A hydrophobic patch with charged and polar neighbors poses a problem for a binder: it has to cover the greasy surface without stranding polar groups away from water. The site here is such a patch, on an ArnR1-like winged helix-turn-helix domain-containing protein from a Candidatus Bathyarchaeota archaeon. Its helices display Leu6, Tyr7, Leu9, Ala10, Leu13, Tyr17 and Trp45 alongside Asp14 and His49, while loops supply Arg3, Phe51 and Pro68.

Target sequence: MERPDLYVLARFLDTLYQNGKRMKKTNLQNRVGLNYPRFIEYLEWMVSHSFVQPETDEGGAELYSLSPTGH

The binder is a 118-residue nanobody, with binding loops CDR1, CDR2 and CDR3 on a supporting framework.

Starting sequence: EVQLVESGGGLVQPGGSLRLSCTASGMISRILFMGWYRQAPGNQRELAATILSDGETLYADSVKGRFTISRDKNTVYLQMNSLKPEDTAVYYCHLFAYSSRGRLRYYWGQGTQVTVSS

In silico complex, binder last:
Amino acid sequence: MERPDLYVLARFLDTLYQNGKRMKKTNLQNRVGLNYPRFIEYLEWMVSHSFVQPETDEGGAELYSLSPTGH
Amino acid sequence: EVQLVESGGGLVQPGGSLRLSCTASGMISRILFMGWYRQAPGNQRELAATILSDGETLYADSVKGRFTISRDKNTVYLQMNSLKPEDTAVYYCHLFAYSSRGRLRYYWGQGTQVTVSS
């Protein structure tokens, strides 16, 4: 992805913010309403630009959290 | 509260230049991205240029090589060179940021008119 749609980017980030700043990957996809290829493009872009960070819980489920605000 | 103050729009001949500025004032703790969208009559609002928190810049294809965005603290500047009639639009400053209260918000300026006409 070379150039994200900033409205879509804001929707991702606001969705995480409104849901405890941390969500399972599947819940995040359902809430933002993108098909899987587009959803993955945005996730990878956001990780590469430090907007979100990937996590794995004890059961191996993938989660994403908002990166720190820079405090 | 957070406010965006835009300046620098106006009338210019084709091939001319303008420089827009937008200052975010108020209780801002962290800017994630800031820049301009534009909207011509009858069109949807589209990205013109934005600068990200890591310093990376995003441009619409139609303005690459002619527009340059830069940031100094809470102010962004858009240098618009080689202006064309197709660049005629209202340019809206946009900001996606955390406030000092930790709220994540999208903010818009009032818009400034840029008119490129012979």

Every structure and binding effect described here is computed, not measured. Each step swaps binder residues in the template, the best design so far, and is compared with it. Numbering runs sequentially along each chain, rather than by an antibody scheme.

## Step 1: Phe96 and Arg103

What is the verdict on p.Phe96Tyr with p.Arg103Val: a help, a hindrance or neither?

Prediction: A hindrance. In CDR3, Phe96 lies against the target's Ala10 and Leu13, while Arg103 only grazes its Tyr17. The variant has no reliable modelled pose. A hydroxyl may be unwelcome against those nonpolar residues, but either swap could be responsible.

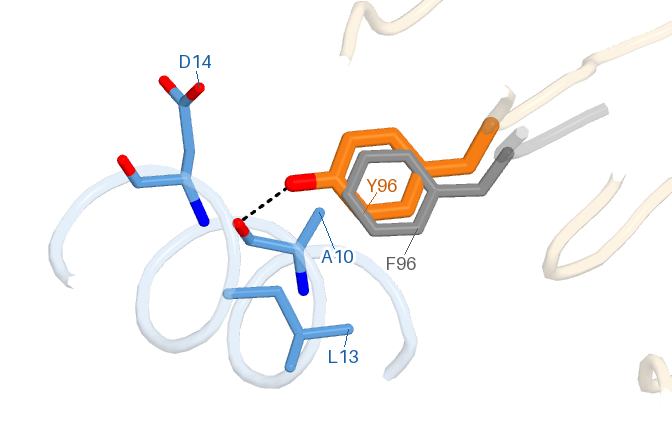
The p.Phe96Tyr swap, old side chain gray and new orange, with the target's Ala10, Leu13 and Asp14 in blue. Each close-up shows one of several predicted models, with close polar atoms joined by dashes; the discussion ignores those that don't recur across predictions.

## Step 2: Tyr106

Is the p.Tyr106Val variant a stronger or a weaker binder than the template?

Prediction: A weaker one. Tyr106 in CDR3 covers the target's Ala10, and with valine the placement becomes uncertain. Alanine offers just a methyl group, so the binder probably has to supply the reach.

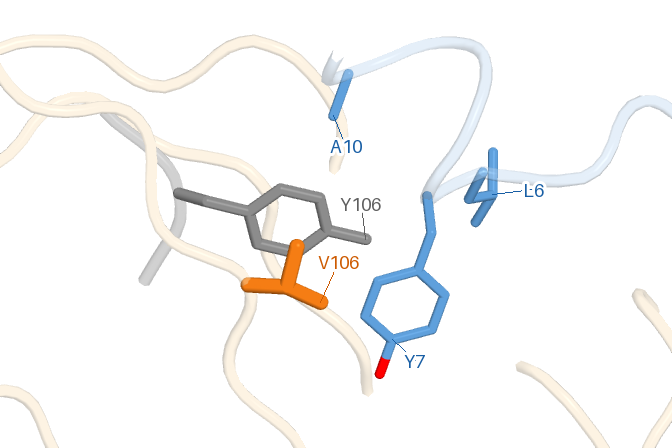
The p.Tyr106Val swap near the target's Leu6, Tyr7 and Ala10.

## Step 3: Phe33 and Leu52

Does binding get better or worse with p.Phe33Trp and p.Leu52Thr?

Prediction: Worse, most likely. Phe33 in CDR1 meets the target's Leu6 and Leu9, and Leu52 in CDR2 meets its Trp45. No clear pose emerges. Tryptophan might crowd the leucines, or threonine might offer Trp45 too little nonpolar surface.

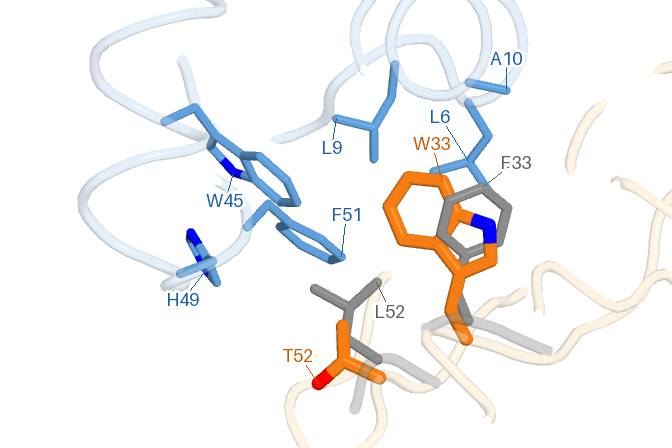
The p.Phe33Trp and p.Leu52Thr swaps, overlaid on the template's pose near the target's Leu6, Leu9 and Trp45.

## Step 4: Gly102 and Leu104

Assume p.Gly102Ile and p.Leu104Arg are introduced. Does binding drop?

Prediction: Yes, it drops. Gly102's backbone hydrogen-bonds to the target's Tyr17, and Leu104 rests on Leu13 and Tyr17. The variant cannot be placed with confidence. Losing glycine's flexibility could distort CDR3, and arginine brings charge to a greasy spot.

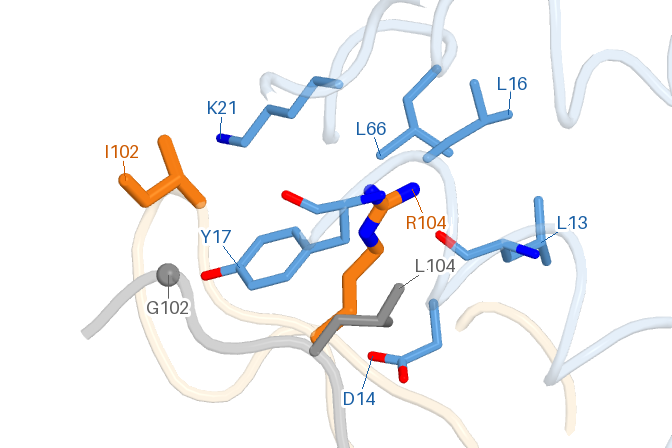
The p.Leu104Arg and p.Gly102Ile swaps, overlaid on the template's pose near the target's Leu13, Asp14 and Tyr17.

## Step 5: Leu104

Does p.Leu104Pro help binding, hinder it or neither?

Prediction: Neither, really, so the template stays. Proline keeps leucine's contact with the target's Tyr17 but gives up Leu13. Meanwhile the binder's Arg103 forms a salt bridge with Asp14 and leans on Tyr17 and Gln18, which plausibly offsets the loss.

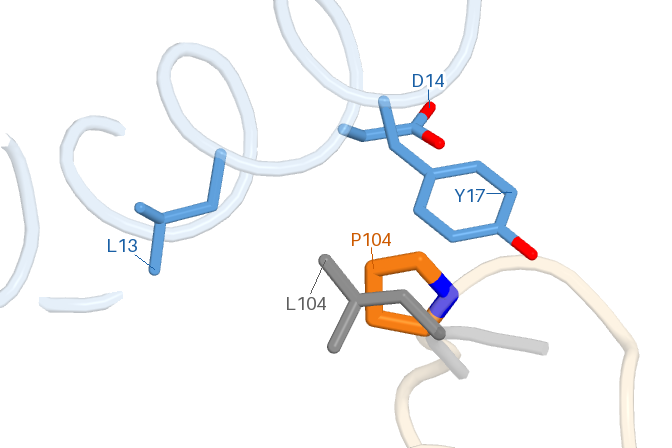
The p.Leu104Pro swap beside the target's Leu13, Asp14 and Tyr17.

## Step 6: Leu32 and Leu104

Which describes the variant with p.Leu32Pro and p.Leu104Ile: stronger or weaker?

Prediction: Weaker. Leu32 in CDR1 only brushes the target's Leu13 and Phe51, while Leu104 covers Leu13 and Tyr17. With the pose unresolved, contacts offer no explanation, though proline could bend CDR1 and isoleucine's branching could alter the fit.

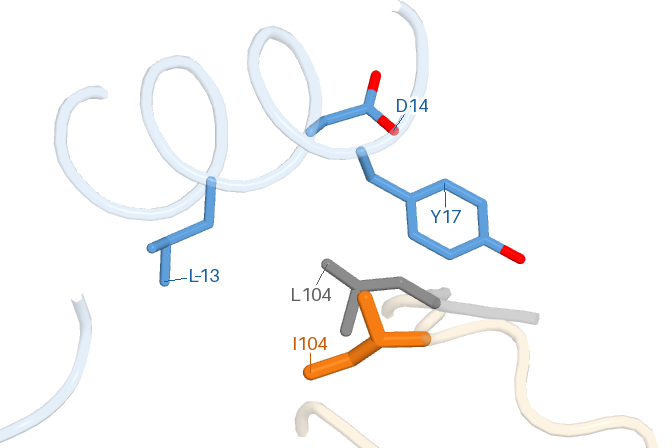
The p.Leu104Ile swap, overlaid on the template's pose beside the target's Leu13, Asp14 and Tyr17.

## Step 7: Leu52

Is binding worse or better with p.Leu52Gln?

Prediction: Much worse. Leucine sits against the target's Trp45, and with glutamine no dependable pose remains. This lone swap suggests that the indole ring wants a hydrophobic neighbor, and that an amide of similar size is a poor substitute.

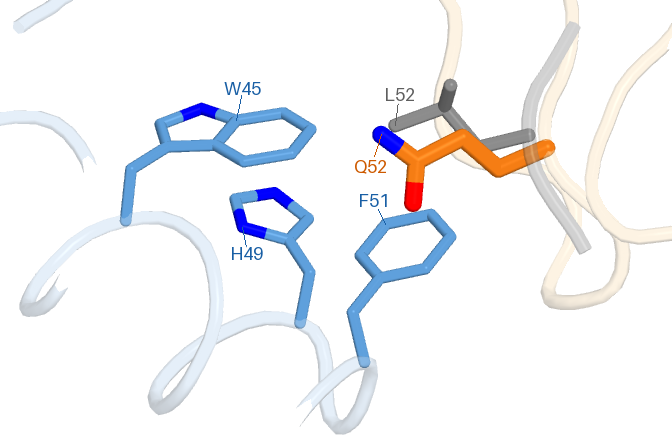
The p.Leu52Gln swap, overlaid on the template's pose near the target's Trp45, His49 and Phe51.

## Step 8: Leu32 and Phe33

Suppose p.Leu32Glu and p.Phe33Ile go in together. Does binding fall?

Prediction: Yes, it falls, and the modelled arrangement is doubtful. Glutamate brings a charge to where Leu32 skims the target's Leu13 and Phe51, and isoleucine removes the ring that meets Leu6 and Leu9. Either could account for the loss.

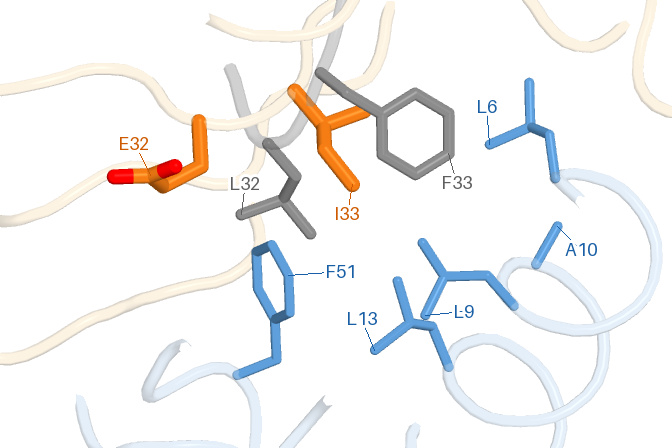
The p.Phe33Ile and p.Leu32Glu swaps near the target's Leu6, Leu9, Leu13 and Phe51.

## Step 9: Tyr98 and Tyr106

Are p.Tyr98Phe and p.Tyr106Trp a help, a hindrance or neither?

Prediction: A help, and both enter the template. In CDR3, Phe98 keeps tyrosine's contact with the target's Tyr17 but drops Thr69. Trp106 extends beyond Ala10 to Leu6 and Tyr7. That wider coverage fits the setback with valine at 106, although neither swap is tested alone.

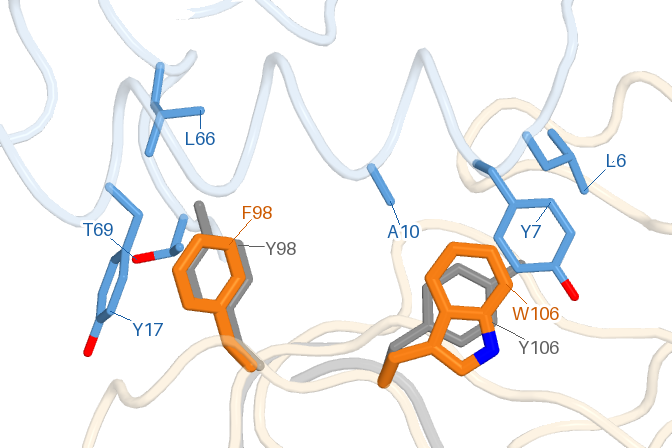
The p.Tyr106Trp and p.Tyr98Phe swaps with the target's Leu6, Tyr7, Ala10, Tyr17 and Thr69.

## Step 10: Leu32

Does p.Leu32Asn make a stronger binder or a weaker one?

Prediction: A weaker one. In the current template, Leu32 rests against the target's Phe51. Asparagine makes only glancing contact with Phe51 and Leu13, and its polar amide is probably a poor match for both.

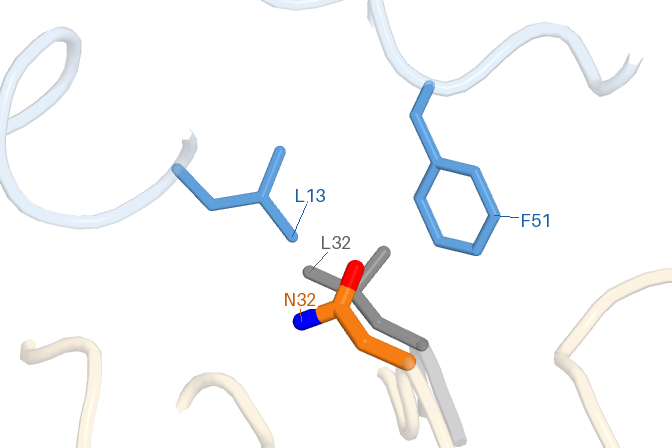
The p.Leu32Asn swap beside the target's Leu13 and Phe51.

## Step 11: Phe33 and Leu104

Which way does binding move with p.Phe33Arg and p.Leu104Lys?

Prediction: Sharply down, with no trustworthy pose. Phe33 covers the target's Leu6 and Leu9, and Leu104 covers its Leu13 and Tyr17. Both become positively charged, and the cost of taking such charges out of water is a likely cause.

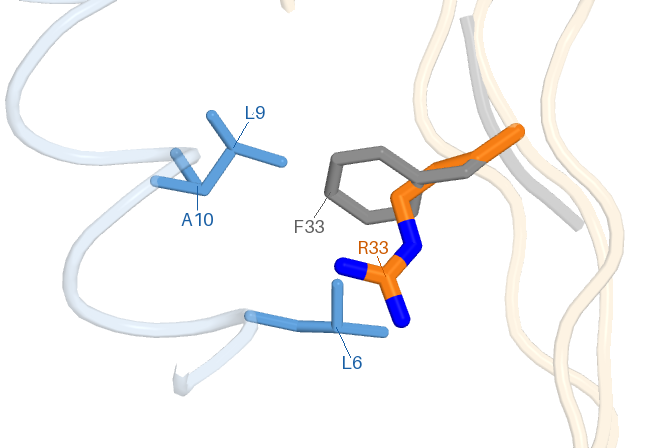
The p.Phe33Arg swap, overlaid on the template's pose near the target's Leu6, Leu9 and Ala10.

## Step 12: Glu56

Assume p.Glu56Asp is introduced. Does binding drop?

Prediction: No, it rises, and Asp56 is carried forward. Glu56 in CDR2 touches the target's His49 and hydrogen-bonds to it. The shorter aspartate still touches His49, but the hydrogen bond passes to the binder's Asp54, perhaps a better-placed partner.

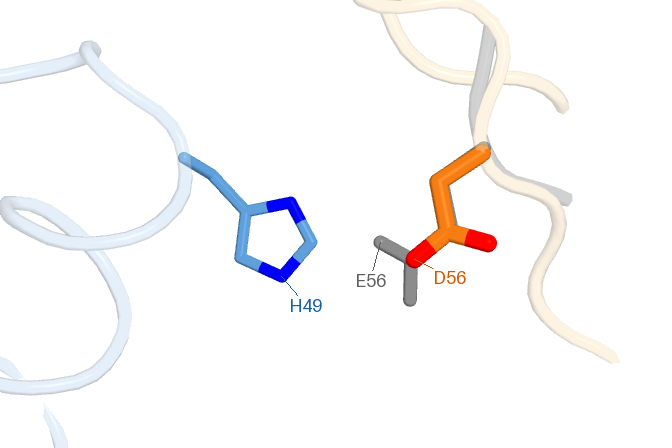
The p.Glu56Asp swap next to the target's His49.

## Step 13: Thr50

What is the verdict on p.Thr50Ser?

Prediction: A hindrance. Thr50 in CDR2 presses against the target's Leu6, which serine scarcely reaches. The binder's Leu58 picks up contact with Leu6, but apparently cannot make up for threonine's missing methyl group.

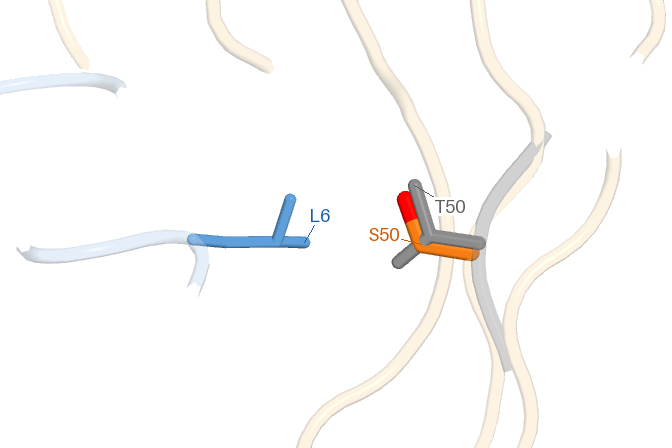
The p.Thr50Ser swap next to the target's Leu6.

## Step 14: Phe33 and Asp54

Do p.Phe33Tyr and p.Asp54Ser give a stronger or a weaker binder?

Prediction: A far weaker one, with no settled pose. Tyrosine adds a hydroxyl to the ring facing the target's Leu6 and Leu9, while serine removes the carboxylate bonded to its His49. Both could be costly, and the pairing cannot separate them.

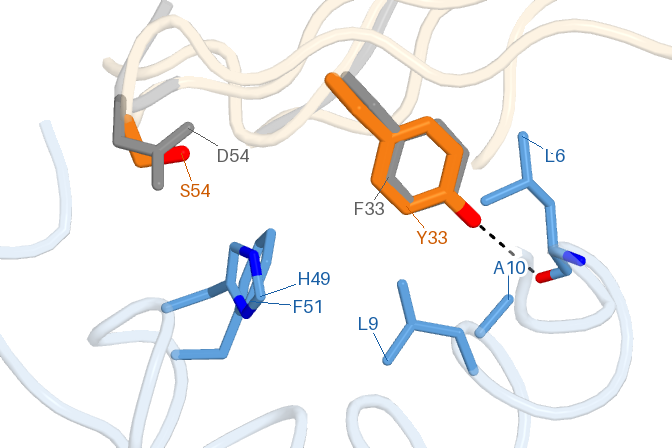
The p.Phe33Tyr and p.Asp54Ser swaps near the target's Leu6, Leu9 and His49.

## Step 15: Arg30 and Phe96

Does binding get worse or better with p.Arg30His and p.Phe96Val?

Prediction: Much worse. Arg30 in CDR1 hydrogen-bonds to the backbone of the target's Pro68 and touches Thr69, while Phe96 covers Ala10 and Leu13. The variant's position is unclear. Both replacements are shorter, and valine in particular may leave a gap over the helix.

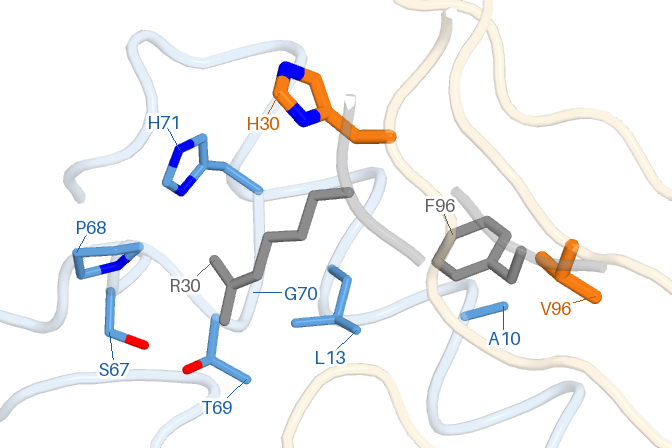
The p.Arg30His and p.Phe96Val swaps near the target's Ala10, Leu13, Pro68 and Thr69.

## Step 16: Leu32

If p.Leu32Phe is introduced, does binding decline?

Prediction: No, it improves, and Phe32 joins the template. Where leucine engages the target's Phe51, the ring engages Leu13 too, suggesting that a larger hydrophobe fills this space better. The binder's Arg30 also gains a hydrogen bond to the Ser67 backbone, and its His94 meets Leu6.

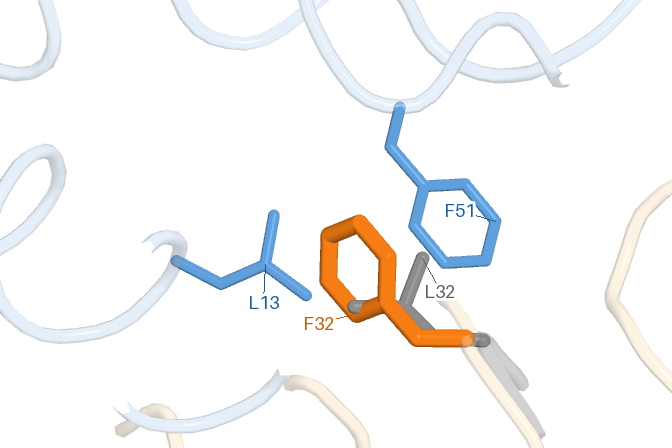
The p.Leu32Phe swap with the target's Leu13 and Phe51.

## Step 17: Arg30 and Leu52

Do p.Arg30Tyr and p.Leu52Phe help, hinder or neither?

Prediction: They help, and both are kept. Tyr30 lies against the target's Pro68, giving up arginine's Thr69 contact and its hydrogen bonds to the Ser67 and Pro68 backbone. Phe52 retains Trp45 and trades His49 and Phe51 for Leu6.

Elsewhere in the binder, Phe98 gains Pro68, Leu58 shifts from Pro4 to Arg3, and His94 and Trp108 lose Leu6 and Tyr7 respectively. Aromatic packing may outweigh these losses, but the credit belongs to the pair.

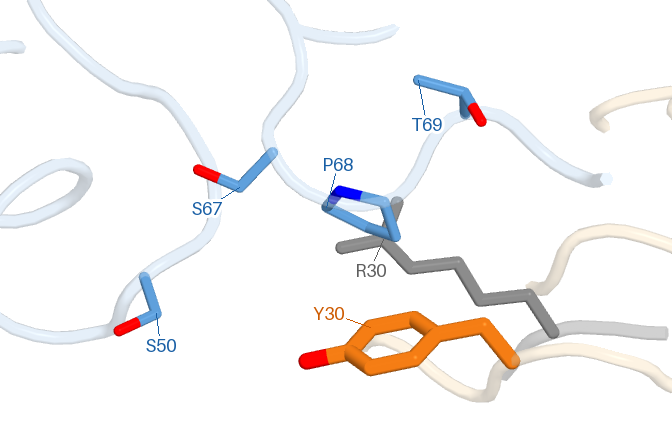
The p.Arg30Tyr swap near the target's Ser67, Pro68 and Thr69.

## Step 18: Ser53 and Ser99

With p.Ser53Met and p.Ser99Val, is the binder stronger or weaker?

Prediction: Weaker. Ser53 in CDR2 skims the target's His49 and Phe51, whereas methionine settles against Ser50 and Phe51. In CDR3, Ser99 just reaches Gly70, valine finds no lasting contact, and neighboring Phe98 loses Leu66. Those losses may outweigh methionine's new packing.

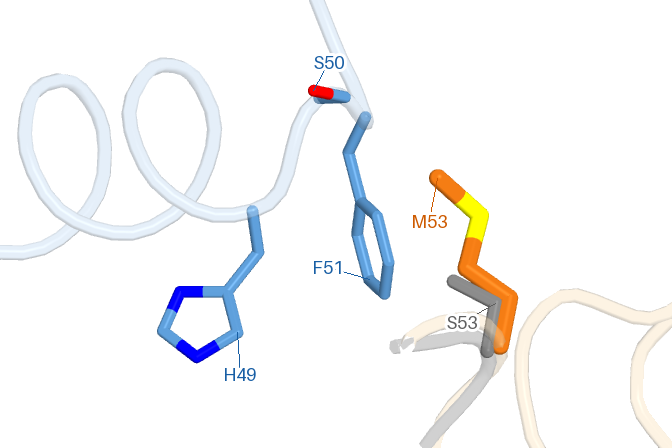
The p.Ser53Met swap beside the target's His49, Ser50 and Phe51.

## What the target wants

The best design comes from step 17 and carries p.Arg30Tyr, p.Leu32Phe, p.Leu52Phe, p.Glu56Asp, p.Tyr98Phe and p.Tyr106Trp. It is predicted to bind far better than the starting nanobody, with a confidently modelled interface.

Final sequence: EVQLVESGGGLVQPGGSLRLSCTASGMISYIFFMGWYRQAPGNQRELAATIFSDGDTLYADSVKGRFTISRDKNTVYLQMNSLKPEDTAVYYCHLFAFSSRGRLRWYWGQGTQVTVSS

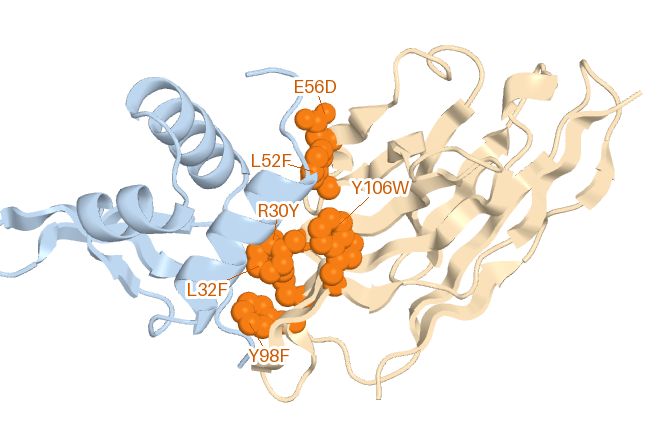
The final complex, target pale blue and binder pale orange, with side chains that differ from the start as orange spheres.

The predictions favor broad, largely aromatic coverage of the target's helices. The binder's Phe33, framework Tyr37, Thr50, Phe52 and Trp106 gather around Leu6, with Phe52 also meeting Trp45 and Trp106 spanning Tyr7 and Ala10. Its Phe32, Phe96 and Leu104 cover Leu13, while Tyr30, Phe32 and Phe98 flank Pro68. Phe98, Leu104 and the Gly102 backbone hold the target's Tyr17.

At the polar edges, the predictions favor aspartate at binder position 56, with Asp54 beside the target's His49. The binder's Asp61 forms a salt bridge with Arg3, although neither it nor the nearby, like-charged Lys64 is varied.

The clearest things to avoid, according to the predictions, are polar amides at binder positions 32 and 52 and smaller side chains at 50 and 106. Phenylalanine looks safest at 33 and 96, and charge looks risky at 32, 33 and 104, though that evidence comes entirely from paired swaps.